# Reading an interface: a minibinder against a DUF3343 protein

The target was a DUF3343 domain-containing protein from Eggerthellaceae, possibly a single domain of it, and the binder was an 87-residue helical minibinder. All structures here were modelled, and every effect on binding was a computational judgement of the modelled interface, never a measurement.

Target sequence: MASFVIAFDSTHAAIAAQEVLKKPPNGADPVRFSVVSTPAEISAGCGISLSFEAETRINALETLALIHEFYQLASLYERVGDACERRFELLGGGLIGW

Starting binder: NNEENEENYTPEERAEAREVRRLVRIGTRMALRLAKQGRARGDERKEERAIQLLARLFGVGANLREMPRIRLRRARRVLRLLRRLAQ

The predicted pose of the binder on its target:
């Protein structure tokens, strides 16, 4: 199991995303999550983020995709490193230069 | 609401923005399917490439600073790359 955080640019988006994960479209299984303070390492417009665990990065990206059906300014990070040197690796979303 | 703020878009730009959303949705499903295939087959290169292309699609969907026509061009390019990866 790996740990992930989805960050948002507004409180409205963070609240809406919780409902999506509790009752996903198309009969998908609910995603268990915790509401957390946005880690200081993450630049976001909202102090609330969603923390969850997933078996693979692919599974975490599936969770982000559910939210992106309704709100595109959500960003997915993986929590990496140990407790003393934790870092957050951006996996998708947000304003990424392409 | 997943729609961009289209208040200042022309009808053509609004149509382009709708097409971007459609292509991002299609591409996301394809990229996830290809990443799963790569993982199941032990094909790390395919898995990683599919994840990279998925990240590009998320970026196209979120980059509201760019004009819809530019975002559409980027989405189409990612879809072509996904189709090649699927071969």
């Amino acid at each position: 199991m790996a740990s992930f955080v989805i960050a948002f640019d507004s409180t409205h988006a963070a609240i809406a995303a919780q409902e999506v994960l509790k009752k996903p479209p198309n009969g998908a299984d609910p995603v268990r999550f915790s509401v957390v303070s946005t880690p200081a390492e993450i630049s976001a417009g909202c102090g609330i983020s969603l923390s969850f665990e997933a078996e693979t990065r692919i599974n975490a990206l599936e969770t982000l995709a559910l939210i992106h059906e309704f709100y595109q300014l959500a960003s997915l990070y993986e929590r990496v490193g140990d407790a003393c040197e934790r870092r957050f690796e951006l996996l998708g979303g947000g304003l990424i230069g392409w | 609401n997943n729609e961009e703020n289209e208040e200042n878009y022309t009808p053509e730009e609004r149509a382009e923005a709708r097409e971007v959303r459609r292509l991002v949705r299609i591409g996301t499903r394809m990229a996830l399917r290809l990443a799963k295939q790569g993982r199941a087959r032990g094909d790390e290169r395919k898995e990683e490439r599919a994840i990279q292309l998925l990240a590009r699609l998320f970026g196209v969907g979120a980059n509201l600073r760019e004009m819809p026509r530019i975002r559409l061009r980027r989405a189409r390019r990612v879809l072509r790359l996904l189709r090649r990866l699927a071969q």

The starting design laid two helices against a helical stretch of the target. From binder helix 1, L32, A35, K36 and R39 covered the area around target I58, L61 and E62, while R25 and K36 formed salt bridges with target E69 and E62, respectively. From helix 2, E47 touched target I58, I51 and L54 met target L61, F58 rested on target L64, A65 and H68, and A62 reached target G94.

Each step mutated the baseline, meaning the best design so far, and was compared with it. Mutations always refer to binder residues.

## The face of the target helix

Step 1 was R39S+L54I+F58V. Binder R39 had lain against target T56 and I58, L54 against target L61, and F58 against target L64, A65 and H68. Judged against the baseline, the variant's predicted hold was far looser. The model could not place it reliably. Shorter or β-branched side chains probably covered the target helix less well, although no single mutation could be blamed.

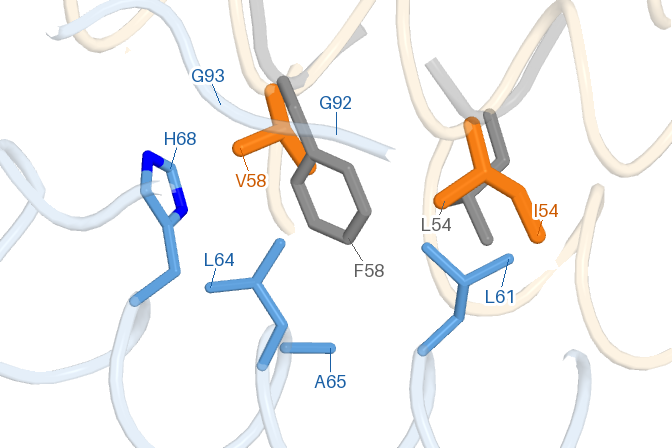
F58V and L54I near target L61, L64, A65 and H68, with old side chains gray, new ones orange and target residues blue. Only one of the repeated predictions is pictured each time, with dashes for its possible hydrogen bonds; the text counts only contacts that most of the models share.

Step 2, R25S+F58Y, changed the binder's salt bridge to target E69 and the ring lying on target L64, A65 and H68. With both applied, predicted binding was greatly reduced, and no dependable pose emerged. Serine cannot form a salt bridge, and tyrosine may have pushed a hydroxyl into a largely nonpolar contact.

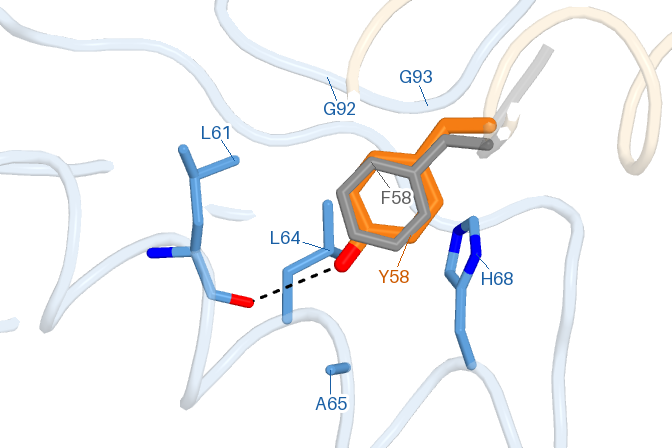
F58Y beside target L61, L64, A65 and H68.

Step 3, T28Y+F58L+G59I, replaced the same ring along with binder T28 and G59, which only grazed target A65 and I96, respectively. Once these were introduced, the modelled interaction weakened sharply, leaving the binder's position uncertain. Losing the flat ring or crowding its surroundings could each explain this.

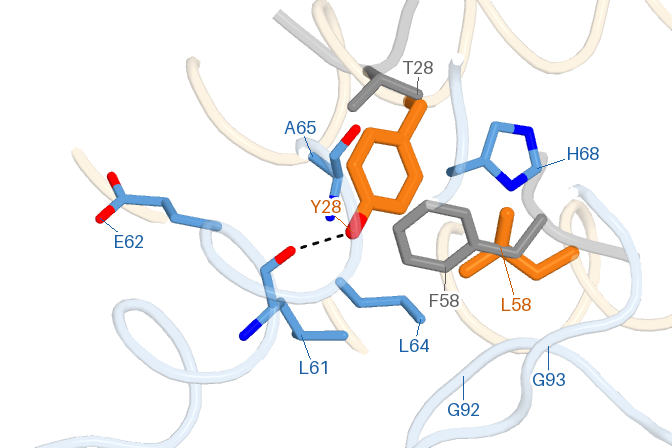
F58L and T28Y near target L61, E62, L64, A65 and H68.

## The contacts at target E69 and L61

Step 4 evaluated R25K+V60I. Binder R25 had packed against and paired with target E69, whereas V60 had no consistent target contact. This binder was predicted to bind more strongly and became the baseline. K25 only brushed E69 and I60 stayed off the target, so the contacts did not explain the gain.

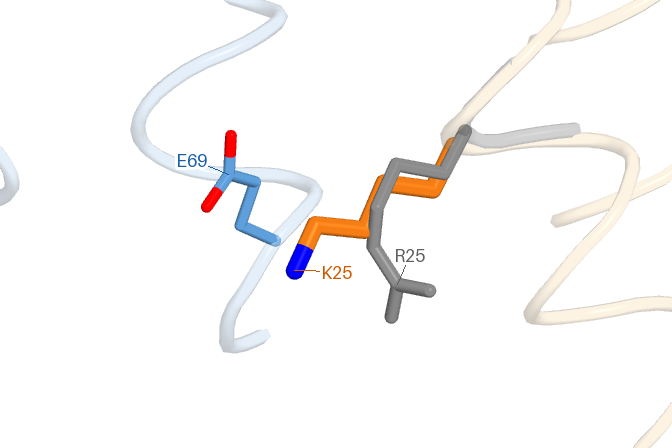
R25K next to target E69.

Step 5 was N1Q+I51F. Binder N1 had lightly touched target F70 and Y71, and I51 had sat on target L61. With the pair in place, the target was predicted to be engaged far worse, without a credible pose. A rigid ring may not have fitted the isoleucine's space, though the terminal mutation was not tested separately.

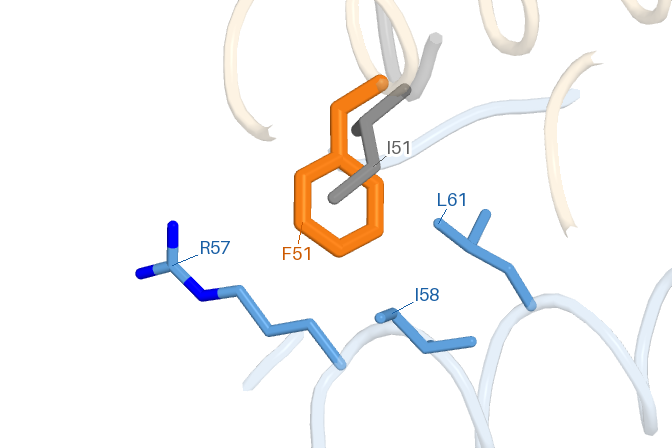
I51F among target R57, I58 and L61.

Step 6 made I51A alone, shortening that same side chain on target L61. Its computed hold was far looser than the baseline's, and its placement was unreliable. As a single mutation, this showed that the predictions depended on binder I51. Alanine probably left a gap in the hydrophobic packing.

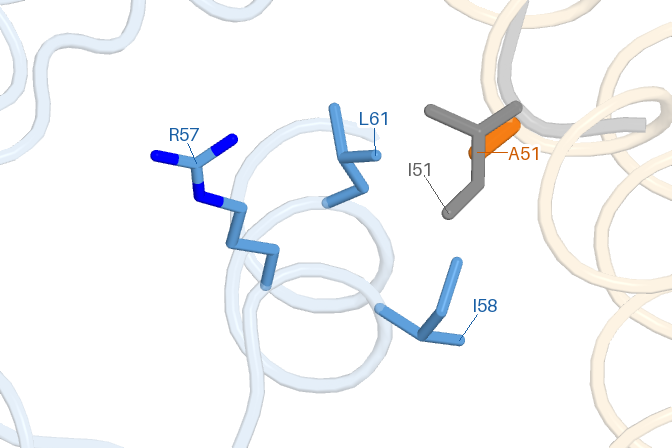
I51A among target R57, I58 and L61.

## The binder's N-terminus and the far end of helix 2

Step 7 was E3Q, in the binder's N-terminal loop, where the glutamate had made no lasting target contact. With it applied, predicted binding was greatly enhanced, and the variant became the baseline. Q3 hydrogen-bonded to target D9 and to the backbone of target Q72 and L73, and packed against target Y71 and L73. Its own backbone also bonded to Q72.

The likely reason was a small chemical difference. Glutamate would be repelled by an aspartate and cannot ordinarily donate hydrogen bonds. Glutamine has nearly the same shape, but its neutral amide both donates and accepts them.

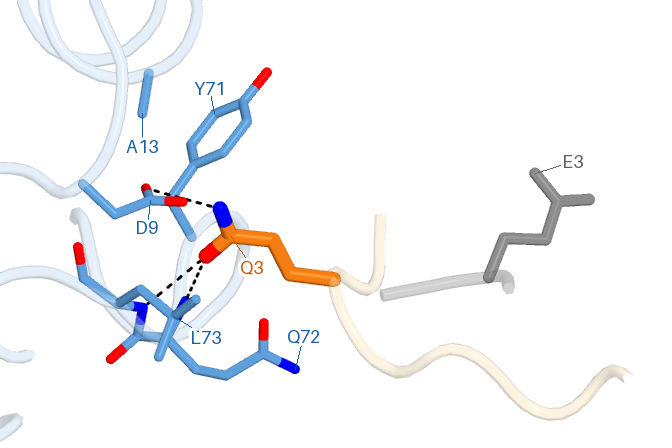
E3Q with target D9, Y71, Q72 and L73, the old binder laid onto the new pose.

Step 8 was L32H+F58Y+A62Y. Binder L32 had covered target L61 and E62, F58 now spanned target L61, L64, A65, H68 and G92, and A62 skimmed target H68, Q72, L73 and G94. Once these were introduced, the predicted interaction weakened drastically, and no trustworthy pose remained. Polar groups at the nonpolar positions 32 and 58 were a plausible cause. The baseline kept E3Q without them.

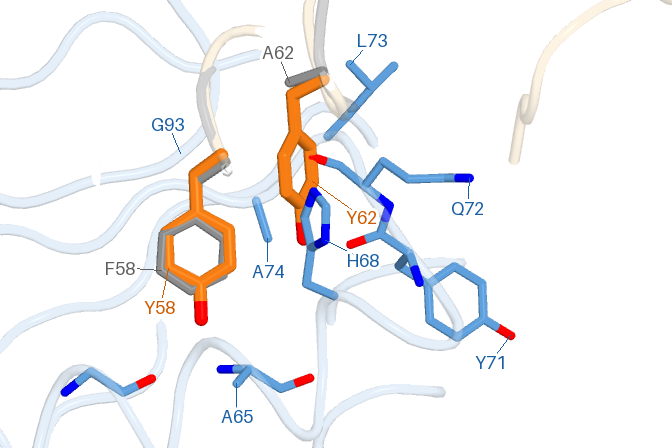
F58Y and A62Y near target L61, H68, Q72 and L73, the variant laid onto the earlier design's pose.

Step 9 evaluated A55Q+G61S+R74K. Binder A55 had just reached target L91, G61 had grazed target H68 and Q72, and R74, in helix 3, had no regular contact. The variant was predicted to bind more strongly and became the baseline. Q55 hydrogen-bonded to the backbone of L91, in a target strand, while S61 and K74 changed no contacts of their own. Packing was lost between binder L32 and target L61, and between binder K36 and target E62. The new bond may have outweighed this, but the gain belonged to the whole set.

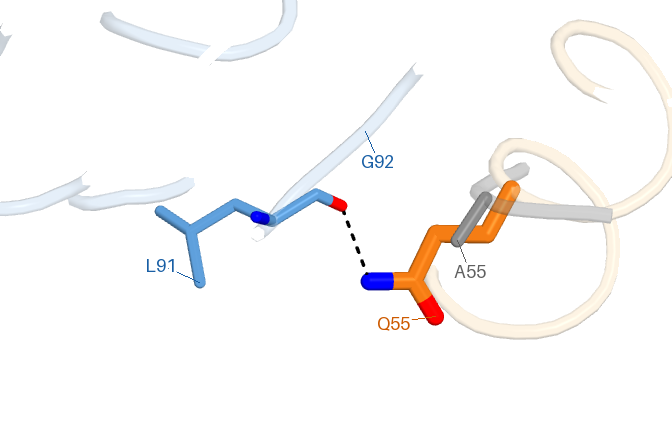
A55Q beside target L91 and G92.

## The edges near target E69 to L73

Step 10 was N1P+L64F+M67P, all in binder loops. N1 had packed against and hydrogen-bonded to target Y71, L64 had brushed target Q72 and L73, and M67 had stayed clear. In the model, the target was engaged about as well as by the baseline, which was kept. P1 lay on target F70, F64 lay on Q72, and P67 found no partner. Binder L32 and A62 gained packing on target L61 and Q72, respectively, while I51 lost target I58. These exchanges apparently balanced.

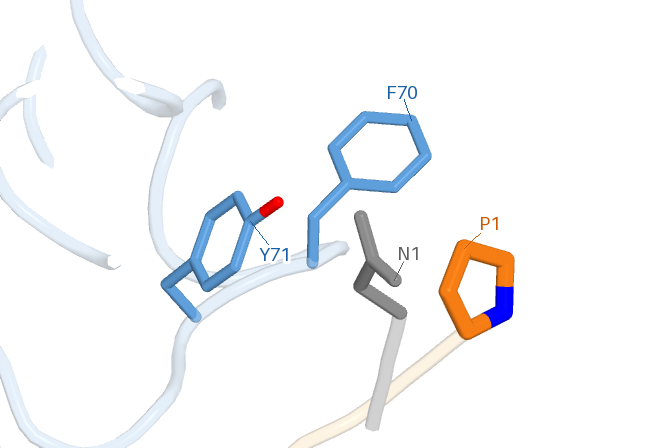
N1P beside target F70 and Y71.

Step 11 was K25R+G59A. By now binder K25 formed a salt bridge with target E69, while G59 had no steady partner. The predicted hold was neither firmer nor looser, so the baseline stood. R25 kept the bridge, and A59 lightly met target G94 and I96. Either positive side chain seemed to serve, which cautioned against crediting lysine for step 4.

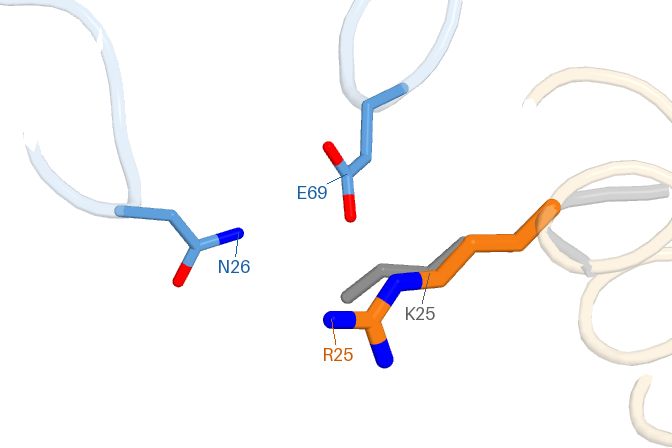
K25R near target N26 and E69.

## Helix 2 and its flanking loops

Step 12, N1Y+E47D+L54F, altered the binder's contacts with target Y71, I58 and L61, respectively. With these applied, computed binding was severely reduced, and the model settled on no convincing pose. Aspartate may have fallen short of I58, or phenylalanine may have crowded L61.

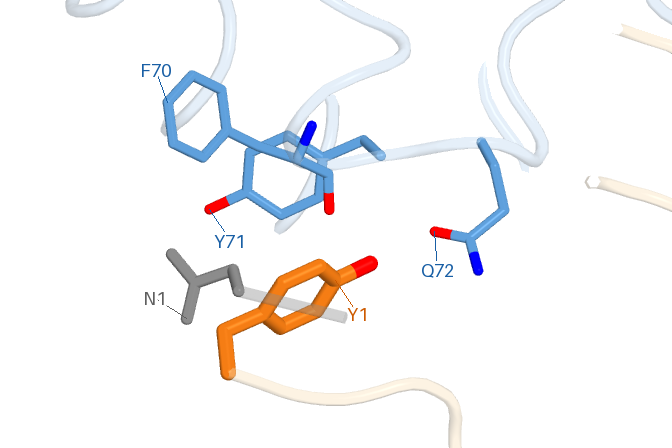
N1Y near target F70, Y71 and Q72, the variant laid onto the earlier design's pose.

Step 13 was N1W+L54Y+F58Y. Binder N1 had bonded to target Y71, L54 had rested on target L61, and F58 on target L61, L64, A65 and H68. Once these were introduced, the predicted interaction weakened greatly, with no reliable placement. Larger, hydroxyl-bearing side chains probably suited this nonpolar patch poorly. Every variant containing F58Y had fared badly, but always with other mutations present.

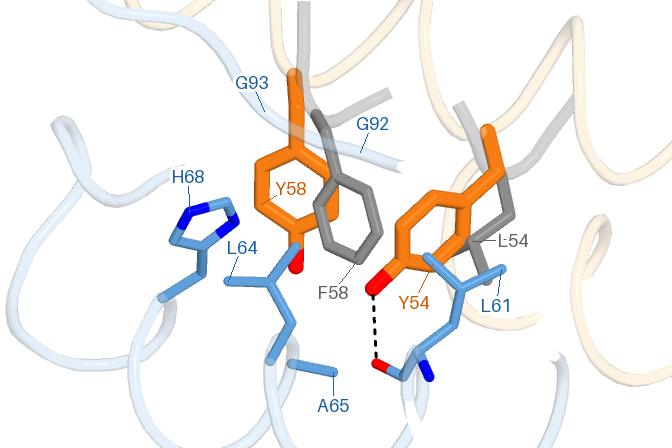
F58Y and L54Y against target L61, L64, A65 and H68.

Step 14 evaluated T28I+L64F. Binder T28 had grazed target A65, and L64 had grazed target Q72 and L73. This binder was expected to bind about as strongly as the baseline and was not adopted. F64 packed on Q72 and L73, while I28 only skimmed A65 and target H68. Binder L32 and K36 regained their lost packing and S61 bonded to H68, but binder I51 lost target L61. That loss may have offset the additions.

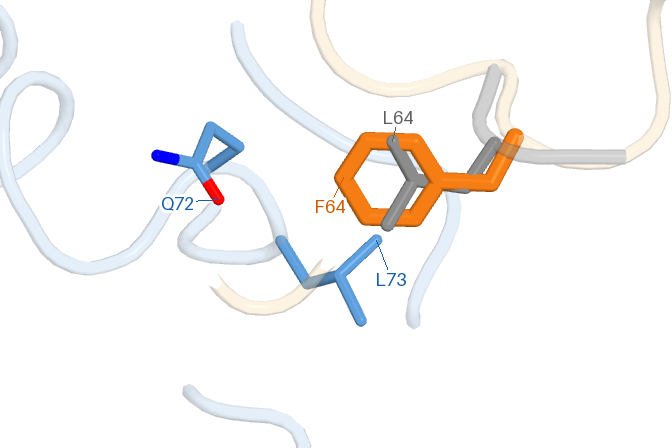
L64F beside target Q72 and L73.

Step 15, K25R+A62G, changed the binder's partner for target E69 and a residue in slight contact with target Q72 and L73. With both in place, predicted engagement matched the baseline, which was retained. R25 packed on E69 and kept the salt bridge, and G62 still grazed the same residues. The alanine's methyl group apparently contributed little.

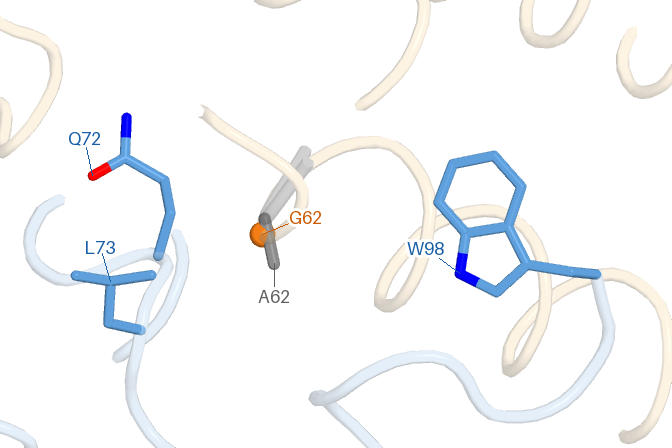
A62G near target Q72, L73 and W98.

Step 16 was E47S+L54G+A62E. Binder E47 had lain on target I58, L54 on target L61, and A62 beside target Q72 and L73. The variant's modelled hold was far looser, and its pose was unresolved. Glycine removes the side chain and tends to destabilize helices, making L54G a plausible cause, though not an isolated one.

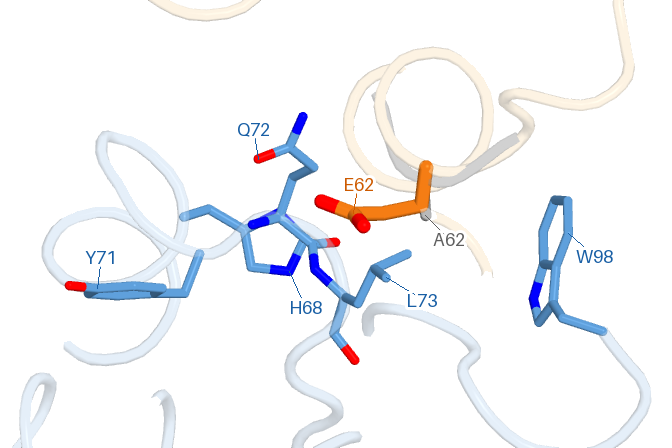
A62E near target H68, Y71, Q72 and L73, the variant laid onto the earlier design's pose.

## Polar contacts around the perimeter

Step 17 was Q3L+R29M. Binder Q3 had hydrogen-bonded to target D9, Q72 and L73 and packed on Y71 and L73, while R29 had only brushed target N26. With these applied, predicted binding was reduced, and the baseline stayed. L3 packed on Y71, Q72 and L73 but made no hydrogen bonds. M29 lost touch with the target, and binder L32 regained target L61. Together with step 7, this suggested that the site favored an amide's hydrogen bonds over packing alone.

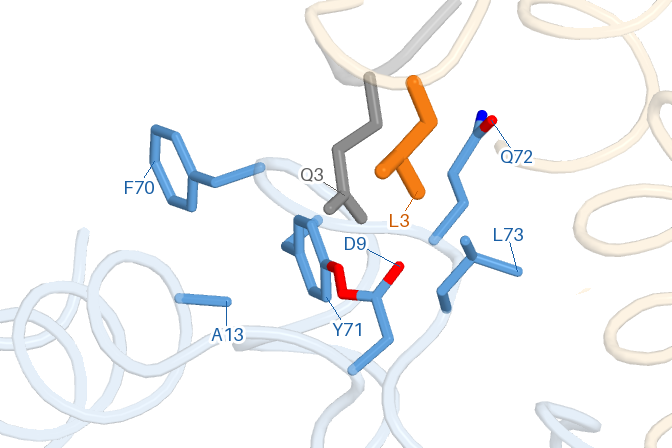
Q3L among target D9, Y71, Q72 and L73.

Step 18 was R39E+E47Q. Both binder residues had packed on target I58, and R39 also on target T56. Once these were introduced, the modelled interaction persisted essentially unaltered, and neither was kept. E39 and Q47 still lay on I58. The T56 contact went, while binder L32 and K36 recovered packing on target L61 and E62, respectively. The side chains' nonpolar stems probably mattered more here than their charges.

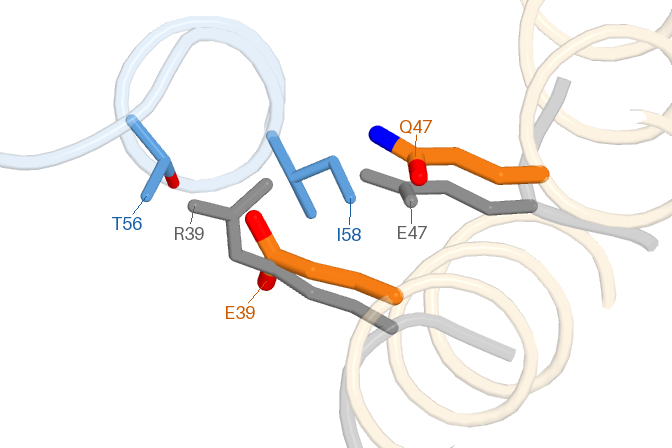
R39E and E47Q beside target T56 and I58.

Step 19 evaluated K36Y+A62R. Binder K36 had packed on target I58 and formed a salt bridge with target E62, while A62 had skimmed target Q72 and L73. The variant was predicted to bind about as strongly as the baseline and did not replace it. Y36 packed on I58 and E62 and hydrogen-bonded to target N59 and E62. R62 lay along target L73, G93 and G94, bonding to target S75 and the G93 backbone. These additions may only have compensated for the lost salt bridge and the cost of removing water from polar groups.

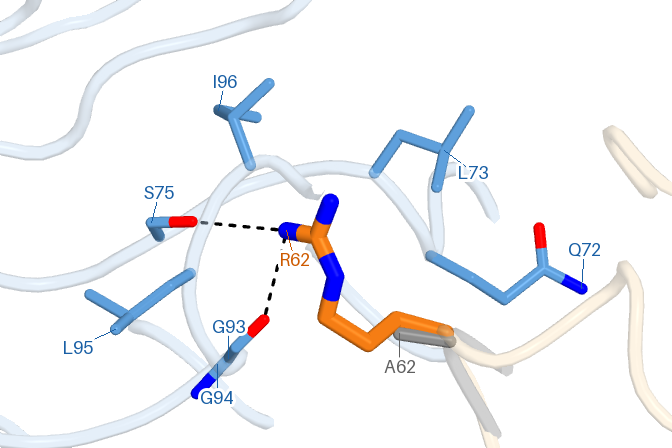
A62R among target L73, S75, G93 and G94.

## What the target wants

The best design was the baseline from step 9, carrying E3Q+R25K+A55Q+V60I+G61S+R74K. It was predicted to bind far better than the start, with a confidently modelled interface.

Final binder: NNQENEENYTPEERAEAREVRRLVKIGTRMALRLAKQGRARGDERKEERAIQLLQRLFGISANLREMPRIRLRKARRVLRLLRRLAQ

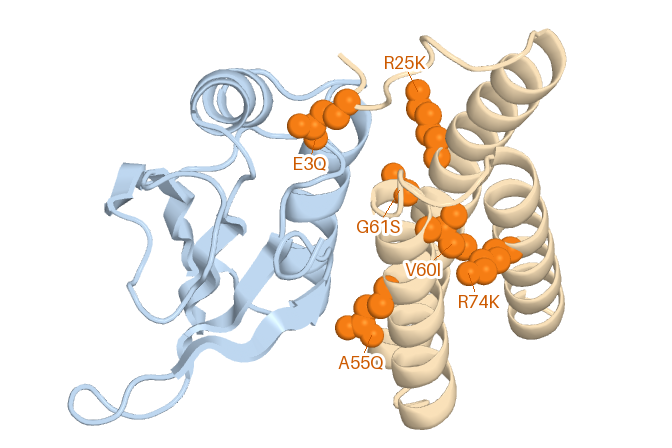
The final complex, with the target pale blue, the binder pale orange and side chains that differ from the start shown as orange spheres.

The predictions favored a closely fitted hydrophobic center, with binder I51, L54 and F58 covering target I58, L61, L64, A65 and H68. Every variant that altered one of these positions fared far worse, though only I51A was tested alone. Shrinking them, enlarging them or adding polar groups were the changes to avoid.

Around that center, the predictions favored neutral amides able to make specific hydrogen bonds. The clearest was binder Q3, between target D9 and the Q72–L73 backbone, where glutamate and a variant bearing leucine both did less well. Binder N1 and N2 bonded to target Y71 and Q72 nearby. Binder Q55 reached the target L91 backbone, though its benefit was never isolated.

The rim was more permissive. Lysine or arginine at binder position 25 suited target E69, position 36 could meet target E62 with a salt bridge or a hydrogen bond, and long side chains at 39 and 47 covered target I58 despite changes in charge. Extra contacts from binder positions 62 and 64 brought no net predicted gain in the combinations tried.